# Reshaping a minibinder against an Oceanospirillales monooxygenase

Let's begin with a histidine. It sat on a helix of our target, an antibiotic biosynthesis monooxygenase from Oceanospirillales, and its ring offered both a hydrogen-bonding edge and a flat face. Just before it in the chain came an acidic loop, and one turn after it came a phenylalanine. A second helical stretch, carrying a proline, completed the site.

The target sequence: MIKVIIERVVDNDLVGHYETFVKQTFQAVVQAPGFVGCEALKNLQQPNHRFIITQWDNVQSWQNWQHSETRQSLVANIQPMLLHEEKVVILSD

The starting minibinder, 66 residues long: DYLQEGIDEVEDFLENGDPSEEDRKQATLDAKYLRRVLEMGKVSPEQARELYLMFKDEVDEALANQ

Predicted complex (target, then binder):
């Protein structure tokens, strides 16, 4: 079991669009082998700082999703809304 | 180019569609997003078509609610 945390800094003007495309990403990821669960969170003091926490059976399941054409397409819609490249941290107990 | 067609639909709505204050604000942000997508050049033709249809549907819905 692993967790992958994705931190994003979203343009304040485009937070509504960001949330729409994150929802689409969540609808697609539930089909990915080894996916366990996800949630979207925000920094209460800086609400344009957004976090996605995903849980996977193992690192290979995350990597297969990360490099999938499906995820790459969805991320391409999100990248224009970000002020800089997202940060990804892979964690295990 | 579907991205340019999407931008044209949204900006024509802003100029000629007589939008409410809420629809004007939303359409202004939609145009900002689409122009950034065009500038980055990272979406495929299929993704561009999907974006075009999404924002065209929003414009059509806004016009229908008038």
């Amino acid at each position: 079991m692993i967790k992958v945390i994705i931190e994003r800094v979203v343009d304040n003007d485009l937070v509504g669009h960001y949330e729409t495309f994150v929802k689409q990403t969540f609808q697609a990821v539930v089909q990915a082998p080894g996916f366990v669960g996800c949630e979207a969170l925000k920094n209460l003091q800086q609400p344009n700082h957004r976090f996605i926490i995903t849980q996977w059976d193992n690192v290979q399941s995350w990597q297969n999703w990360q490099h999938s054409e499906t995820r790459q397409s969805l991320v391409a819609n999100i990248q224009p809304m970000l002020l800089h490249e997202e940060k990804v941290v892979i964690l295990s107990d | 180019d579907y991205l340019q067609e999407g931008i044209d639909e949204v900006e024509d709505f802003l100029e000629n569609g007589d939008p409410s204050e809420e629809d004007r604000k939303q359409a202004t942000l939609d145009a900002k997003y689409l122009r950034r997508v065009l500038e980055m050049g990272k979406v495929s033709p299929e993704q561009a078509r999907e974006l075009y249809l999404m924002f065209k549907d929003e414009v059509d819905e806004a016009l229908a609610n008038q």

Nothing here was measured in an experiment; the structures and binding effects were all computed.

In the starting model, the histidine, target H17, met binder D30, Y33 and F55. The binder's second helix ran from the target's acidic D11 and D13 across to P80, while its third helix lay against target F21 and S73. Each variant was compared with the best design up to that point, which I'll call the baseline.

## L to R at position 29

The first variant changed L to R at position 29, in the binder's second helix, and was predicted to impair binding. The leucine had rested against target D13, so you might have expected an arginine to form a salt bridge there. It only leaned on D13 as the leucine had, while binder Y33 lost its contact with target H17. That loss may explain the result.

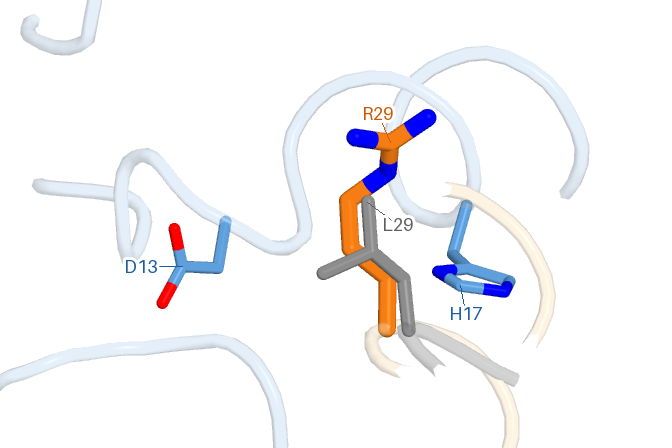
L to R at position 29, with the old side chain in gray, the new one in orange, and target D13 and H17 in blue. Each close-up shows one of several predicted models, with close polar atoms joined by dashes; the discussion ignores those that don't recur across predictions.

## Y to W at position 33 and F to Y at position 55

Next came Y to W at position 33 with F to Y at position 55, and the predicted effect was strongly negative. Binder Y33, on the second helix, had nestled against target H17, F21 and M81 and hydrogen-bonded to the backbone of N77. Binder F55 had touched H17 from the third helix. Tryptophan is bulkier than tyrosine and lacks its hydroxyl, which could have spoiled the fit. But the variant could not be placed reliably, and neither mutation could be blamed alone.

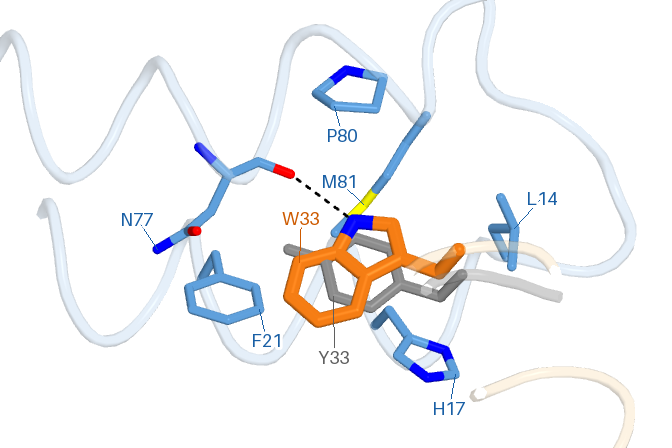
Y to W at position 33, shown with target residues including H17, F21, N77 and M81.

## Y to H at position 33 and R to W at position 36

Combining Y to H at position 33 with R to W at position 36 was predicted to be very harmful. Binder R36, a turn along from Y33, had formed a salt bridge with target D11, touched target L14 and P80, and hydrogen-bonded to the P80 backbone. The new arrangement was uncertain. Perhaps histidine fell short of the tyrosine's partners, or the rigid tryptophan fitted badly where arginine could bend.

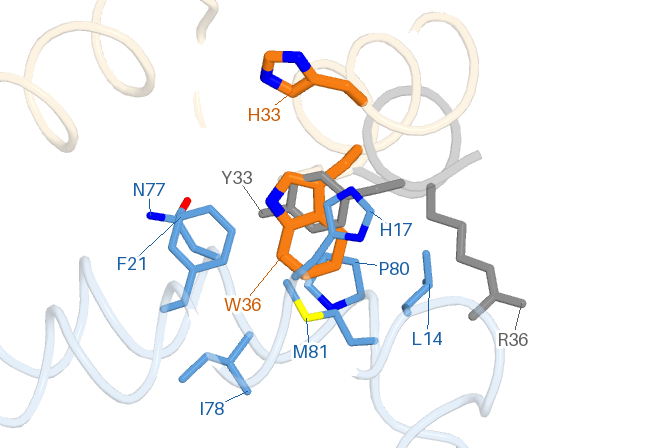
Y to H at position 33 and R to W at position 36, overlaid on the baseline pose near target L14, H17, F21, N77 and P80.

## Q to Y at position 47

Changing Q to Y at position 47, in the binder's third helix, was predicted to be harmful. The glutamine had lain against target S73 and hydrogen-bonded to its backbone. No dependable pose emerged for the tyrosine, so we can only infer that a stiff ring reproduced that bond poorly.

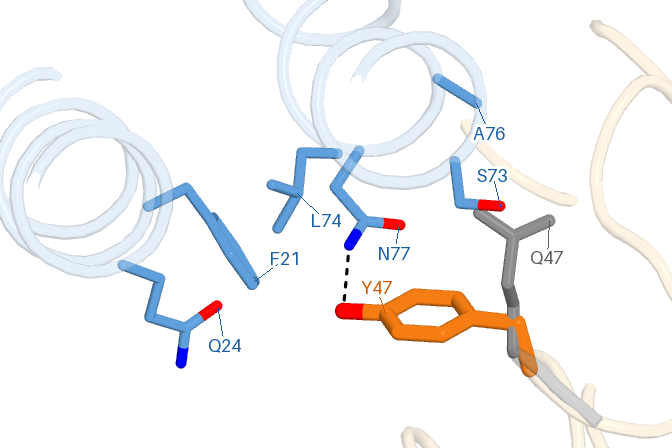
Q to Y at position 47, with nearby target residues including Q24, S73 and N77.

## F to L at position 55

For F to L at position 55, the predicted effect was negative. The phenylalanine had sat against the ring of target H17. Leucine kept the hydrophobic character but gave up the flat aromatic face, a plausible cost, although its own contacts remained unresolved.

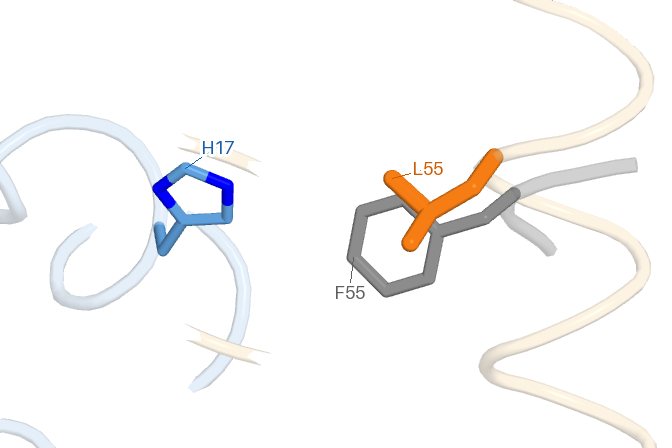
F to L at position 55, beside target H17.

## D to E at position 30 and L to P at position 51

This variant paired D to E at position 30 with L to P at position 51, and was predicted to impair binding severely. Binder D30 had hydrogen-bonded to target H17 from the second helix, and binder L51 had met target F21 from the third. Proline tends to disrupt helices, which made it a natural suspect, but there was no trustworthy model of the complex, and the glutamate may also have contributed.

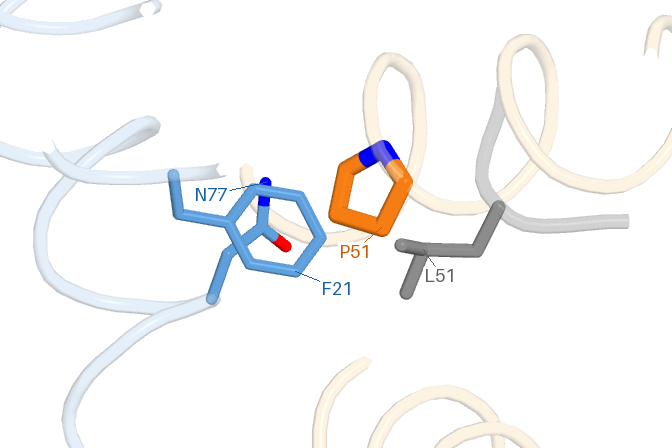
L to P at position 51, superimposed on the baseline pose with target F21 and N77.

## D to E at position 30 and L to V at position 51

The same D to E at position 30, now with L to V at position 51, was predicted to be very harmful too. So a large loss did not require proline. The longer glutamate may have misplaced the hydrogen bond to target H17, or the shorter valine may have missed target F21. The pose was again uncertain, and the two effects could not be separated.

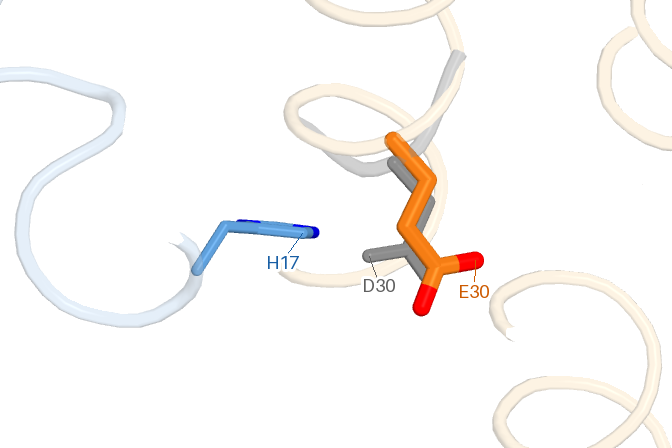
D to E at position 30, next to target H17.

## Y to N at position 33 and Q to V at position 47

With Y to N at position 33 and Q to V at position 47, the predicted effect was strongly negative. Both original side chains had hydrogen-bonded to the target's backbone, at N77 and S73 respectively. Asparagine lacks tyrosine's reach and ring, and valine's side chain cannot hydrogen-bond. Either loss could have mattered, though the model settled on no clear placement.

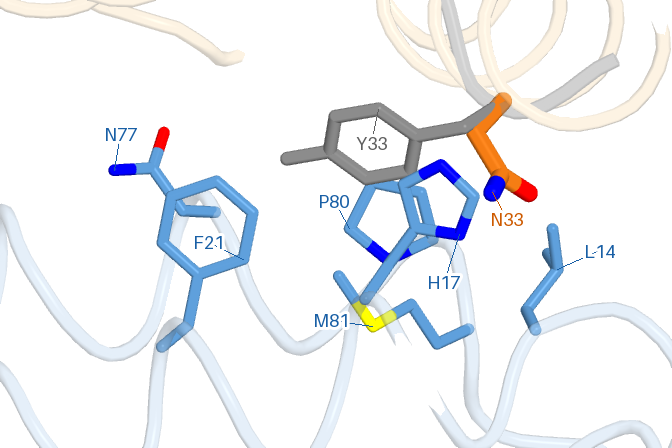
Y to N at position 33, laid over the baseline pose near target H17, F21, N77 and M81.

## M to A at position 40 and Q to R at position 47

Making M to A at position 40 together with Q to R at position 47 was predicted to be harmless, with no clear gain. Late in the second helix, alanine kept the methionine's contact with target P80 but lost Q79. Arginine left target S73, hydrogen-bonded to Q24 and lay against N77. Binder R36 also lost touch with target L14. Gains and losses may have balanced, and the starting design remained the baseline.

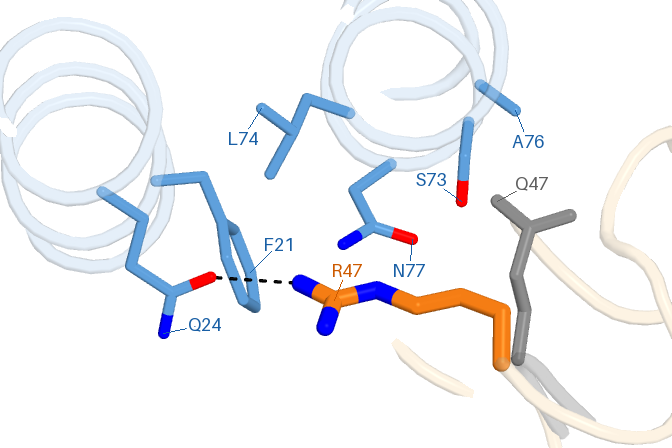
Q to R at position 47, among target residues including Q24, S73 and N77.

## L to F at position 51

On its own, L to F at position 51 was predicted to impair binding greatly. An aromatic partner for target F21 might sound attractive, but the leucine's contact gave way to a complex that could not be modelled with confidence. The space probably did not suit a larger, flatter side chain.

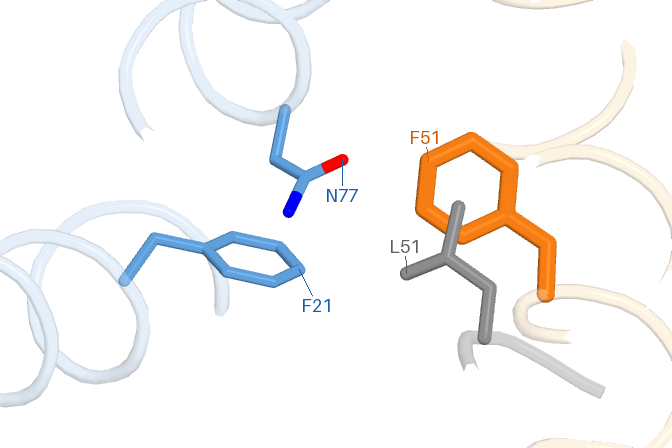
L to F at position 51, with target F21 and N77.

## L to I at position 14 and E to A at position 22

Here L to I at position 14, in the binder's first helix, came with E to A at position 22, in its second, and the predicted effect was neutral. Neither position made a lasting contact with the target, before or after. The pair was not kept.

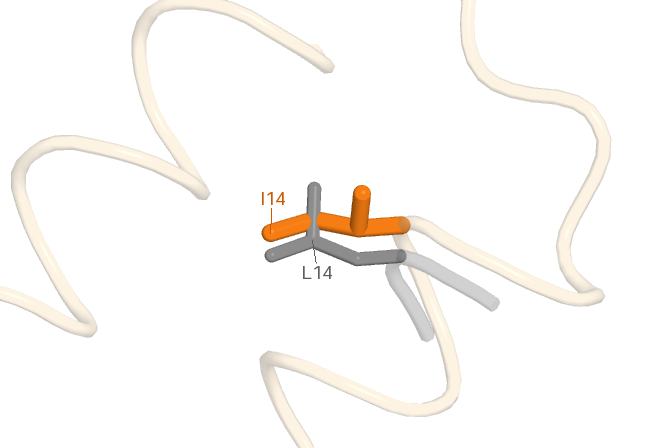
L to I at binder position 14, with no target residue near enough to draw.

## R to L at position 36 and K to L at position 42

Introducing R to L at position 36 and K to L at position 42 was predicted to improve binding. Position 36 gave up its salt bridge to target D11 and its hydrogen bond to the P80 backbone, and only grazed target L14 and P80. Meanwhile, in the binder's loop, a lysine that had merely brushed target A76 and Q79 became a leucine seated against Q79. Nonpolar packing may have outweighed the lost polar bonds, though this variant could not divide the credit. Both mutations entered the baseline.

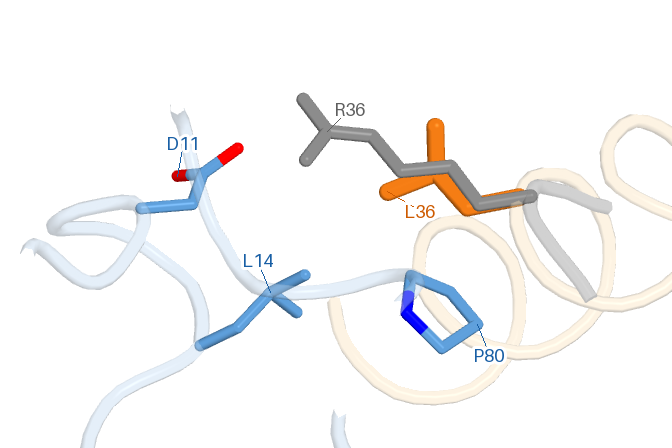
R to L at position 36, with target D11, L14 and P80.

## K to Q at position 32

On that new baseline, K to Q at position 32 was predicted to be highly harmful. From the second helix, the lysine had formed salt bridges with target D11 and D13 and lain along target D13 and L14. The glutamine variant had no convincing pose. Most likely the acidic loop needed that positive charge, perhaps especially with binder R36 gone.

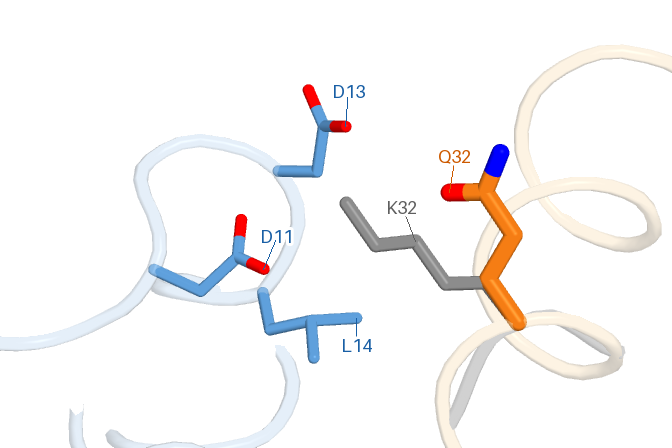
K to Q at position 32, overlaid on the baseline pose beside target D11, D13 and L14.

## E to A at position 22

Then E to A at position 22 returned alone, and the predicted effect was positive. Neither residue held a steady contact with the target, so the contacts did not explain it. The earlier neutral result had involved a second mutation and a different baseline. This time the alanine was carried forward.

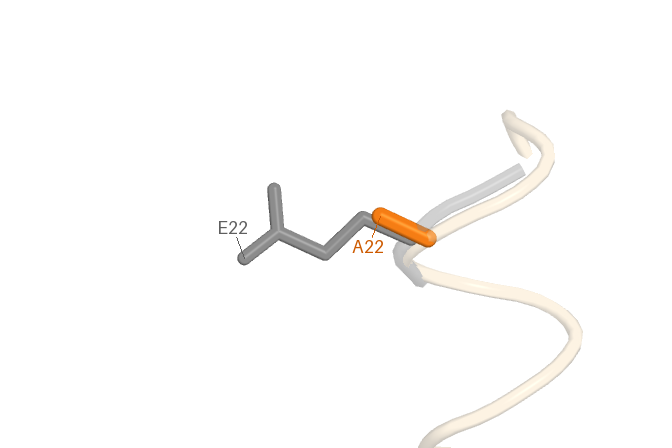
E to A at position 22, with no target residue within drawing range.

## M to S at position 40

The mutation M to S at position 40 was predicted to be helpful. Serine stayed against target P80 and let go of Q79, while binder L42 gained contacts with target A76 and P80. A smaller neighbor seemingly let the loop leucine settle in. Alanine had been small too, but its neutral variant had lacked that leucine and also changed position 47. The serine joined the baseline.

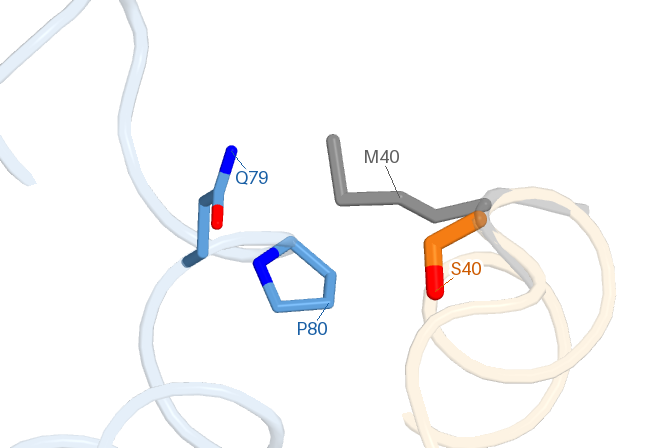
M to S at position 40, by target Q79 and P80.

## Y to M at position 33

Substituting Y to M at position 33 was predicted to impair binding sharply. Methionine still touched target H17, F21 and M81, and even added target L14, but the hydrogen bond to the N77 backbone vanished. Binder L42 also lost target P80, and binder V43 lost target A76. Hydrophobic contact alone was apparently not enough, and the tyrosine's ring and hydroxyl may have positioned the wider interface.

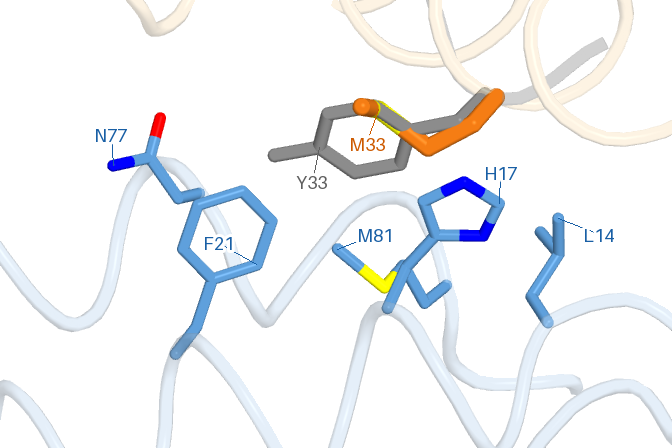
Y to M at position 33, surrounded by target L14, H17, F21, N77 and M81.

## L to R at position 36

Restoring the original residue, through L to R at position 36, was predicted to be harmful. Where leucine had hardly touched the target, arginine regained the D11 salt bridge, along with its contact and backbone hydrogen bond at P80. Yet binder L42 lost its hold on target P80. Leucine was thus favored in this background, possibly because arginine competed with the loop for room around the proline.

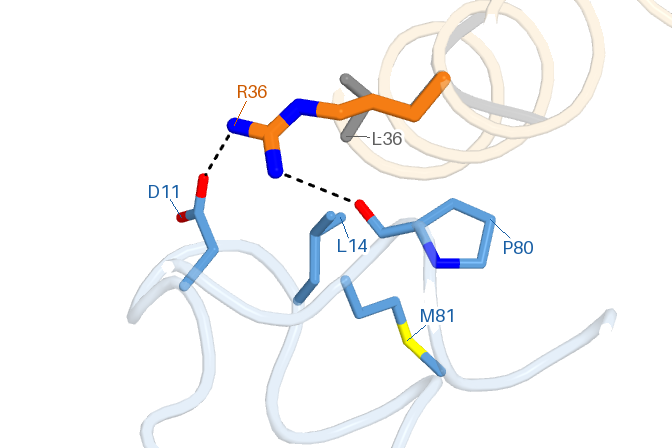
L to R at position 36, with target D11, L14, P80 and M81.

## The final design

The best design carried E to A at position 22, R to L at position 36, M to S at position 40 and K to L at position 42. It was predicted to bind far better than the starting design, and its interface was modelled with confidence.

Its sequence: DYLQEGIDEVEDFLENGDPSEADRKQATLDAKYLRLVLESGLVSPEQARELYLMFKDEVDEALANQ

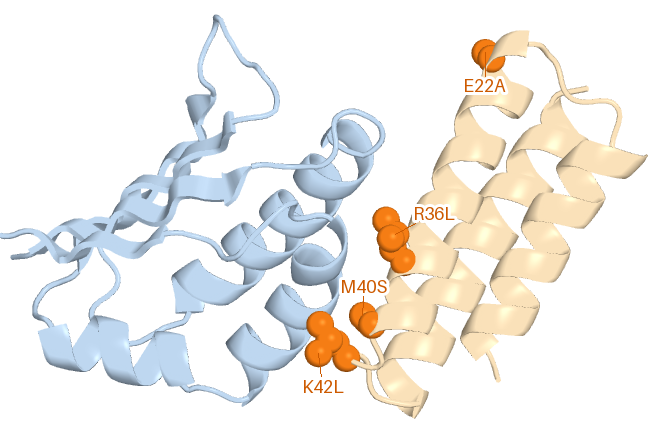
The whole final complex, with the target in pale blue, the binder in pale orange and the changed side chains as orange spheres.

## What this target wanted from a binder

So what should you take home? The predictions favored tyrosine at binder position 33, with its ring against target H17, F21 and M81 and a hydrogen bond to the N77 backbone. They also favored a positive lysine at 32, facing target D11 and D13. Around those, they preferred phenylalanine at 55 against target H17 and leucine at 51 against target F21. Aspartate stayed at 30, though it was never changed alone, and position 47 seemed to suit a flexible hydrogen-bond donor.

Near target A76, Q79 and P80, the predictions favored a loop leucine at binder position 42, accompanied by a small serine at 40 and leucine at 36. They argued against replacing binder Y33, neutralizing K32, or putting aromatic rings at 47 or 51. They also argued against arginine at 29 or 36, despite the acidic loop nearby: in both places, it came at the cost of another residue's contact with the target.